Scientist: This site poses a mixed chemical problem. A few leucines and a proline offer a greasy grip, but acids, lysines and small polar residues crowd around them, so a binder has to satisfy both kinds of surface at once. The target is a putative histone-like DNA-binding protein from Bacteroides, possibly just one domain of it.
Target sequence: MGIPYKFKEINDNLSKDTKKKGGVHPIIKSREKLNTKALAEYIAGNDPLLRTEMELAITKTFSAIEKALKNGYTVALNDYGAFQLSAQFREDFNPEEPHRAESIEVKNVNFRASTKMKKRIGVSGFEKSER
Starting minibinder, 94 residues: DDDDDEEEFEAQFSAGERLTSSNVKVVREARAKGIDAKKPYKIAIQLLDIEIDIFDAEDDGDLKKAKALLSKLVALASDNAALFKNLLDKVKAA

This is the structural model for those sequences.
Amino acid sequence: MGIPYKFKEINDNLSKDTKKKGGVHPIIKSREKLNTKALAEYIAGNDPLLRTEMELAITKTFSAIEKALKNGYTVALNDYGAFQLSAQFREDFNPEEPHRAESIEVKNVNFRASTKMKKRIGVSGFEKSER
Amino acid sequence: DDDDDEEEFEAQFSAGERLTSSNVKVVREARAKGIDAKKPYKIAIQLLDIEIDIFDAEDDGDLKKAKALLSKLVALASDNAALFKNLLDKVKAA
């Protein structure tokens, strides 16, 4: 079973100097969304006790990642990738004020997959989606 | 005073987690030996589910719910302490 995808047309009708032909780019068409419990079932199969233990382990892992990020760490999970924060100015920031800690906020929690993980995922191939 | 309450909560939750881990281990050993553990198995799952709910409540910032859930965890563990002790005794005897 491959990774569902489709092509989406790039529409650029505003360029007068260079006519852009209708190009395409691939987009991934996700199947359904797996929550934490469904992910734990991938590990545990038909063992409800093991499933619940794995669900708790996933919960604890992400709780620990959040705490580590809050304390200023980047969290690197060997062979999978790294979690890190990004920052932005607050919406109510006055640009004439000194740049201080109060001027900024967390923009995002980012995950950057390792090259090894990306290669492993790609080995399974792609499947064209009707949707 | 608020700091003391948080330290007490974390200590009690940590103790509850250790007890749940011990109870799950006993259930696994019983199953491996073919000892009937249907009720302890069910309660072990309930204890783990409450722990998950405590983490979810803390993530939501709902400390009142987290404390209520911890009380529920302690009560369920306490109400069934004899059940798990009896199961452990059977495991050791086999």
How does the starting design meet that surface?

Colleague: On paper only: none of these proteins has been made or assayed, and the structures and binding effects alike are computed. In the model, two binder helices cover the site. On helix 1, Val24 and Val27 pack against the target's Leu49, while Glu17 pairs with target Lys60, Arg28 with target Glu53 and Arg31 with target Asp47. On helix 2, Tyr41 and Ile45 also meet target Leu49, Leu48 lies on target Thr52 and Glu53, Ile52 covers target Glu55 and Leu56, and Phe55 spans target Leu56, Thr59, Lys60 and Ser63. Binder Asp49 and Asp59 sit near target Glu55 and Glu66, acid beside acid.

Scientist: Take helix 2 first. What if the mutations are Asp49 to Gln and Glu51 to Gln, which remove two negative charges?

Colleague: This candidate is predicted to bind better, and it becomes the working design. Asp49 sits close to target Glu55; Gln49 only grazes target Thr52. Gln51 keeps Glu51's packing on target Leu56. Easing the repulsion from target Glu55 may help, though the binder's Arg31 loses its salt bridge with target Asp47 in the same model.

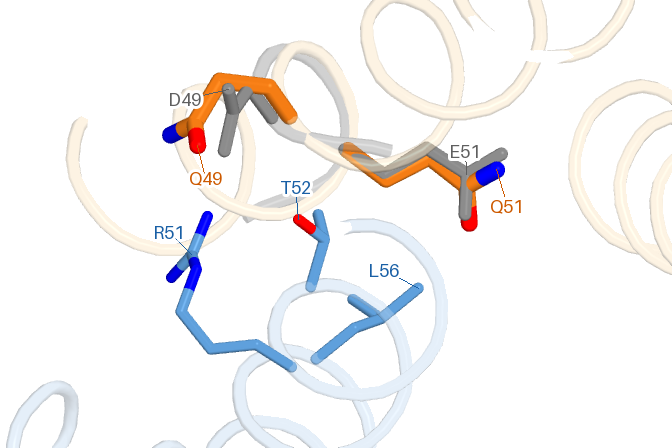
Asp49 to Gln and Glu51 to Gln, with the old side chains in gray, the new ones in orange and target Arg51, Thr52 and Leu56 in blue. Throughout, dashed lines are the polar contacts of just the one model drawn; the discussion ignores those that don't recur across predictions.

Scientist: Further along that helix, the next candidate pairs Ile52 to Lys with Phe55 to Leu. Can a charge and a smaller greasy residue hold the same ground?

Colleague: The pair is predicted to impair binding severely, so the working design stays as it is. Lys52 still touches target Glu55 but gives up target Leu56. Leu55 keeps target Thr59 and Lys60 and loses target Leu56 and Ser63. Target Leu56 is thus abandoned from both positions, and lost greasy contact is the likely reason, although the two mutations can't be separated.

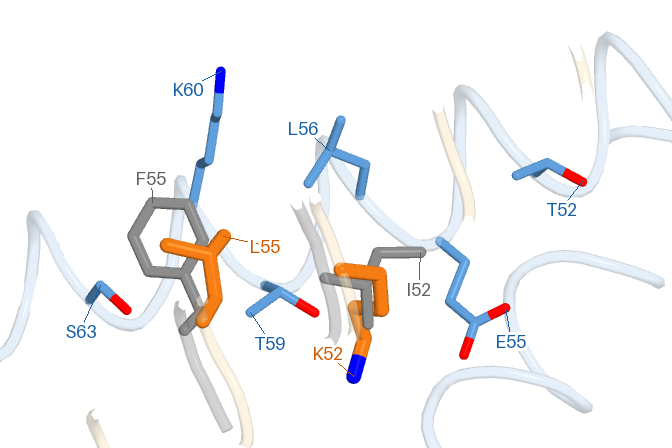
Ile52 to Lys and Phe55 to Leu, beside target Thr52, Glu55, Leu56, Thr59, Lys60 and Ser63.

Scientist: And if the ring at 55 stays but gains a hydroxyl, Phe55 to Tyr, while Tyr41 to Gln removes a ring near the start of helix 2?

Colleague: Binding is predicted to improve, and both mutations are carried forward. Tyr41 hydrogen-bonds to target Asp47 and to the backbone of target Leu49; Gln41 keeps only the packing on that leucine. Tyr55 holds all four of Phe55's contacts. Its hydroxyl may suit the polar residues there, but no new hydrogen bond appears. Elsewhere, binder Arg31 regains its salt bridge with target Asp47.

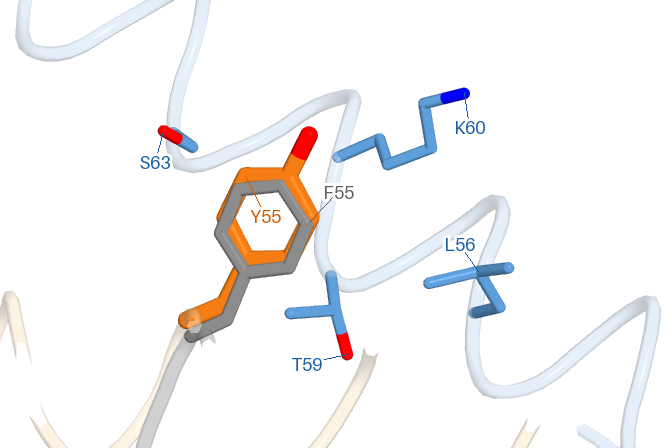
Phe55 to Tyr, beside target Leu56, Thr59, Lys60 and Ser63.

Scientist: Now two charged residues on helix 1: Glu17 to Ser and Arg31 to Lys. How much do those salt bridges matter?

Colleague: Little, by this prediction: the candidate binds about as well as the working design, which is kept. Ser17 replaces the salt bridge to target Lys60 with a hydrogen bond, and Lys31 only skims target Asp47, which Arg31 pairs with. Both newcomers can still answer a charged partner, which may be why nothing shifts.

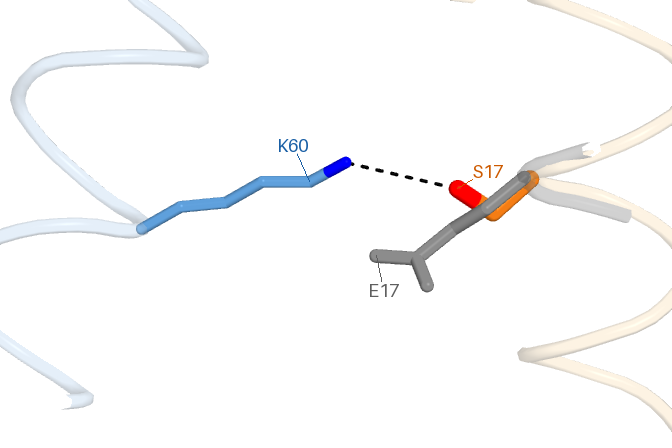
Glu17 to Ser, beside target Lys60.

Scientist: The next candidate puts a much larger ring on helix 2, Ile52 to Trp, and shortens a helix 1 side chain, Arg28 to Asn.

Colleague: It is predicted to bind much worse, and it is dropped. In the working design, Arg28 bridges to target Asp47 and Glu53 and packs on target Leu49, while Ile52 covers target Glu55 and Leu56. For the variant, the model can't settle on a reliable arrangement, so there are no new contacts to interpret. Trp is far bulkier than Ile and may not fit, but the loss of Arg28 could contribute too.

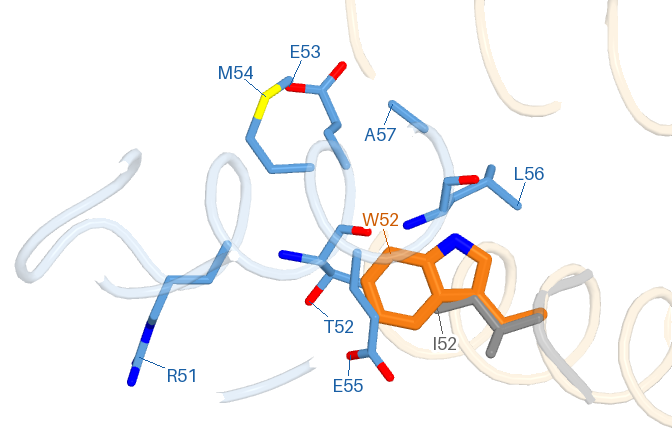
Ile52 to Trp, laid onto the earlier design's pose, beside target Arg51, Thr52, Glu53, Met54, Glu55, Leu56 and Ala57.

Scientist: What about two helix 2 acids that make no steady contact, with Asp56 to His and Glu58 to Arg?

Colleague: That candidate is predicted to bind better, and it becomes the working design. The contacts hardly say why. His56 just brushes target Thr59, and Arg58 reaches nothing steadily. Nearby, binder Asp59 gains a hydrogen bond to target Ser63, while Tyr55 lets go of that serine. The shift away from negative charge might help, but that is a guess.

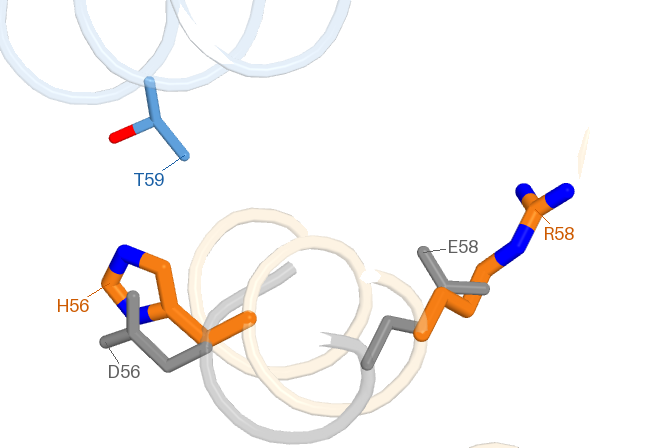
Asp56 to His and Glu58 to Arg, beside target Thr59.

Scientist: Does charge also count on helix 3, with Ala75 to Lys and Leu76 to Lys?

Colleague: No real change is predicted, and the working design stands. Neither position touches the target before or after, so distance from the interface is the simplest explanation.

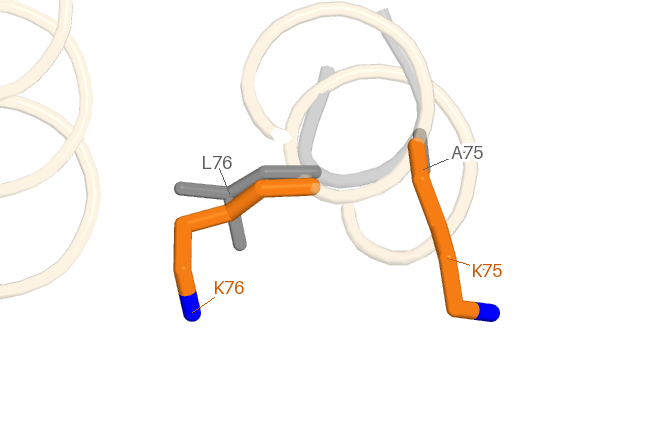
Ala75 to Lys and Leu76 to Lys, with no target residue close enough to be drawn.

Scientist: Back at the interface, consider Val24 to Ile on helix 1 with Gln51 to His on helix 2.

Colleague: Predicted binding is level with the working design, so neither mutation is taken up. Ile24 packs on target Leu49 and Glu53 just as Val24 does, and His51 stays on target Leu56 like Gln51. Similar contacts, similar result.

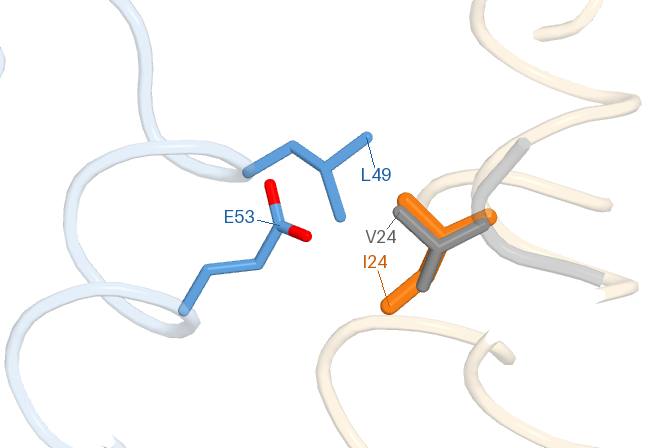
Val24 to Ile, beside target Leu49 and Glu53.

Scientist: Suppose acids go back in on helix 2, Gln49 to Glu and Gln51 to Glu.

Colleague: Again the prediction barely moves, and the working design remains. Glu49 still grazes target Lys37 and Thr52 but no longer target Glu55, and Glu51 keeps target Leu56. This weakens the repulsion argument for the first candidate: in the present background, acids here seem to be tolerated.

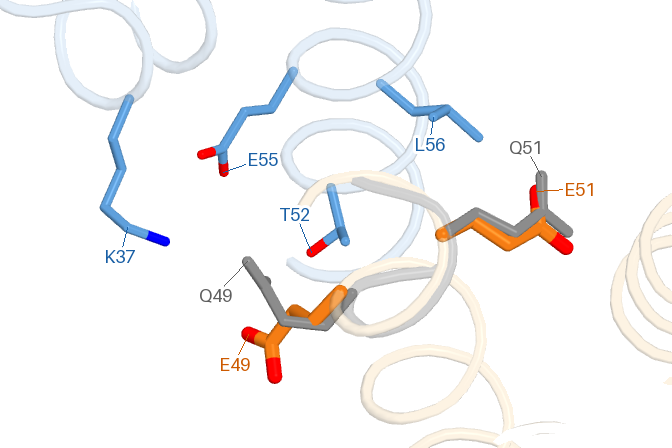
Gln49 to Glu and Gln51 to Glu, beside target Lys37, Thr52, Glu55 and Leu56.

Scientist: The next candidate trims a greasy residue, Ile45 to Ser, and adds a ring, His56 to Phe. Does one compensate for the other?

Colleague: Not in the prediction, which has it binding worse; the working design is unchanged. Ile45 packs on target Pro48, Leu49 and Thr52, whereas Ser45 only grazes the last two. Phe56 does pack on target Thr59. Binder Arg28 also loses target Asp47 and Leu49. Ser is small and polar, so lost packing at 45 is a plausible cause, not an isolated one.

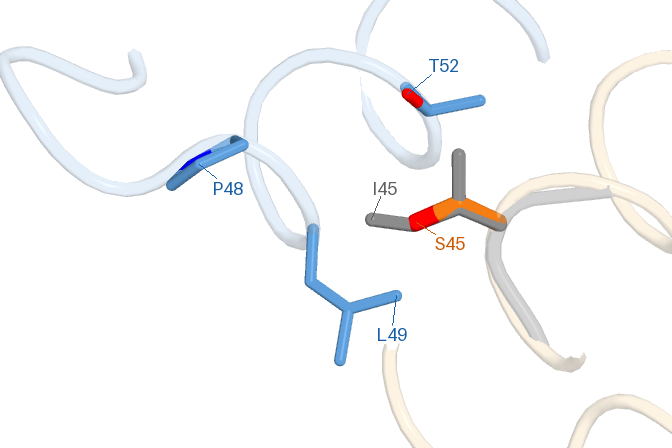
Ile45 to Ser, beside target Pro48, Leu49 and Thr52.

Scientist: Then Ile45 to Thr, together with Arg28 to Val?

Colleague: Predicted binding is about the same, and the working design is retained. That is surprising on contacts alone. Val28 gives up both salt bridges and merely skims target Leu49 and Leu50, while Thr45 keeps only target Thr52. The contacts don't explain why so much can go at so little predicted cost.

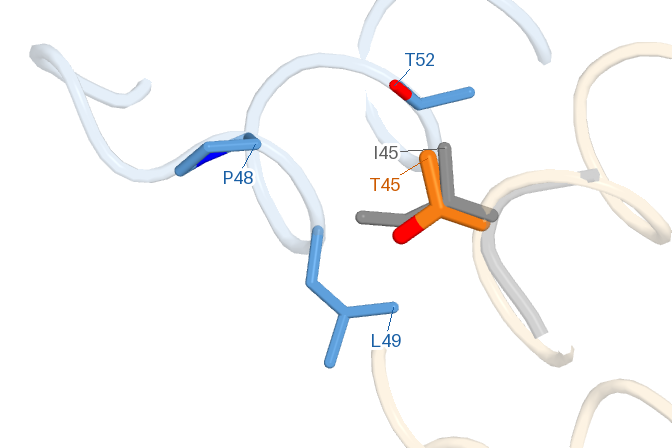
Ile45 to Thr, beside target Pro48, Leu49 and Thr52.

Scientist: How about Ile45 to His with Leu48 to Met, both facing the target from helix 2?

Colleague: This one is predicted to bind worse and is set aside. His45 holds target Pro48 and Leu49 and hydrogen-bonds to target Thr52, and Met48 keeps Leu48's contacts while adding target Leu56. The local picture looks sound, but binder Arg28 again loses target Asp47 and Leu49. The more polar His may suit this greasy patch less well than Ile.

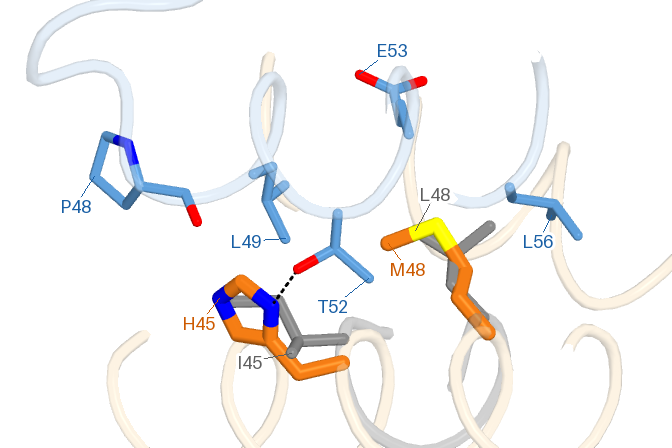
Ile45 to His and Leu48 to Met, beside target Pro48, Leu49, Thr52, Glu53 and Leu56.

Scientist: And Ile45 to Ser once more, now with Tyr55 to Phe?

Colleague: The pair is predicted to impair binding, so the working design holds. Phe55 keeps Tyr55's packing on target Leu56, Thr59 and Lys60, while Ser45 barely reaches target Pro48, Leu49 and Thr52. Ser45 has now appeared in two weaker candidates with different partners, which makes lost packing there a likelier cause, though the missing hydroxyl at 55 may also count.

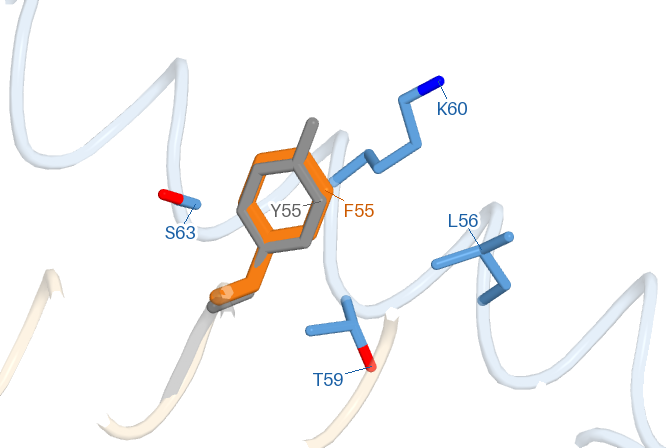
Tyr55 to Phe, beside target Leu56, Thr59, Lys60 and Ser63.

Scientist: On helix 1, Glu17 to Met, paired with Ala44 to Arg on helix 2.

Colleague: Worse binding is predicted, and neither mutation is kept. Met17 only brushes target Lys60, where Glu17 forms a salt bridge. Arg44 gains packing on target Leu49, but binder Val24 loses that same leucine and Arg28 loses target Asp47. Met has no charge to offer a lysine, which may be part of it.

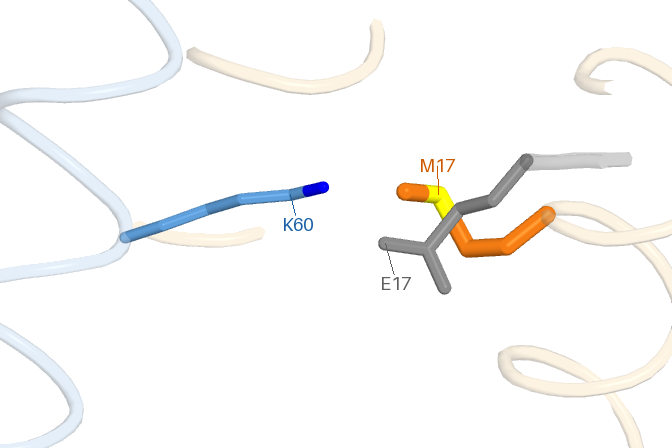
Glu17 to Met, beside target Lys60.

Scientist: What does Ile45 to Glu do alongside the gentle swap of Ile52 to Leu?

Colleague: It is predicted to bind much worse, and the working design stays. Glu45 still packs on target Pro48 and Leu49 and hydrogen-bonds to the latter's backbone; Leu52 keeps Ile52's contacts and adds target Thr59. Elsewhere, Arg28 loses target Asp47 and Leu49, and Asp59 loses target Ser63. A negative charge near target Asp47 and Glu53 may be unwelcome, but the contacts don't account for so large a drop.

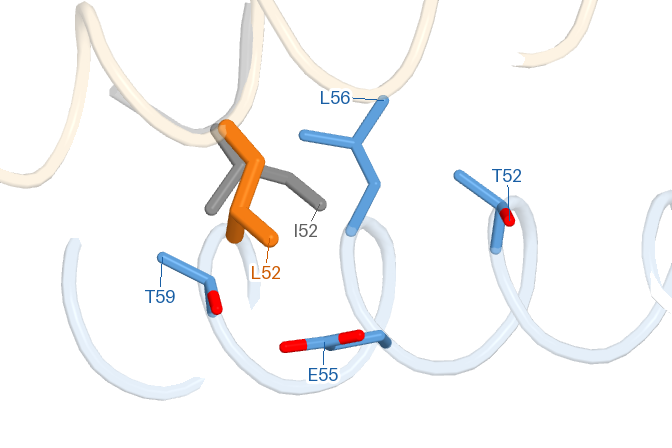
Ile52 to Leu, beside target Thr52, Glu55, Leu56 and Thr59.

Scientist: And the opposite charge, Ile45 to Arg, with Gln51 to Glu?

Colleague: Predicted binding is about the same, so the working design is not replaced. Arg45 packs on target Pro48 and Leu49 and hydrogen-bonds to the backbone of that proline and to target Thr52, though it sits near target Arg51, a like charge. Glu51 keeps target Leu56. Arg's long chain can both pack and hydrogen-bond, which may offset the loss of Ile.

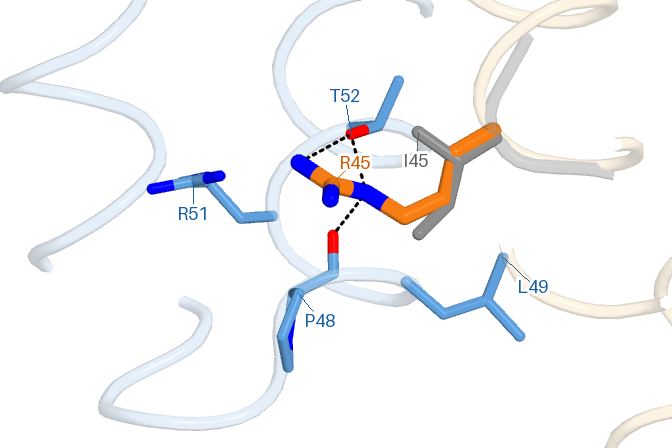
Ile45 to Arg, beside target Pro48, Leu49, Arg51 and Thr52.

Scientist: So which design comes out on top, and what does this target want from a binder?

Colleague: The best is the working design with Gln41, Gln49, Gln51, Tyr55, His56 and Arg58, predicted to bind much better than the starting one.
Best design: DDDDDEEEFEAQFSAGERLTSSNVKVVREARAKGIDAKKPQKIAIQLLQIQIDIYHARDDGDLKKAKALLSKLVALASDNAALFKNLLDKVKAA

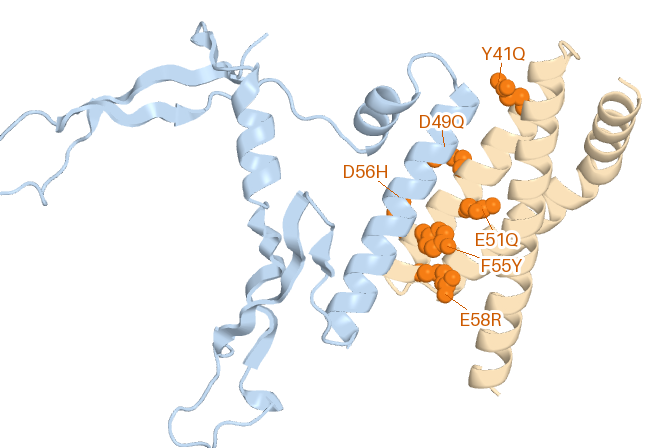
The whole complex, with the target in pale blue, the binder in pale orange and the side chains that differ from the start as orange spheres.

Colleague: The predictions favor a greasy core on helix 2. Position 52 looks strictest: Ile covers target Leu56, and Lys, Trp and Leu each appear in a much weaker candidate, always with a partner mutation. Position 55 favors an aromatic ring, with Tyr in the best design and Leu best avoided. At 45, Ile is a sound choice; Thr and Arg seem tolerated, while Ser, His and Glu all occur in weaker pairs.

On helix 1, a branched greasy residue at 24, Val or Ile, suits target Leu49. Position 17 wants something that can answer target Lys60, Glu or Ser rather than Met, and a positive charge at 31 suits target Asp47. Arg28 makes many contacts, yet Val replaces it in one candidate without predicted loss. Positions 49 and 51 accept Gln or Glu, and helix 3 seems free to vary. Because every candidate carries two mutations, these are leanings, not isolated effects.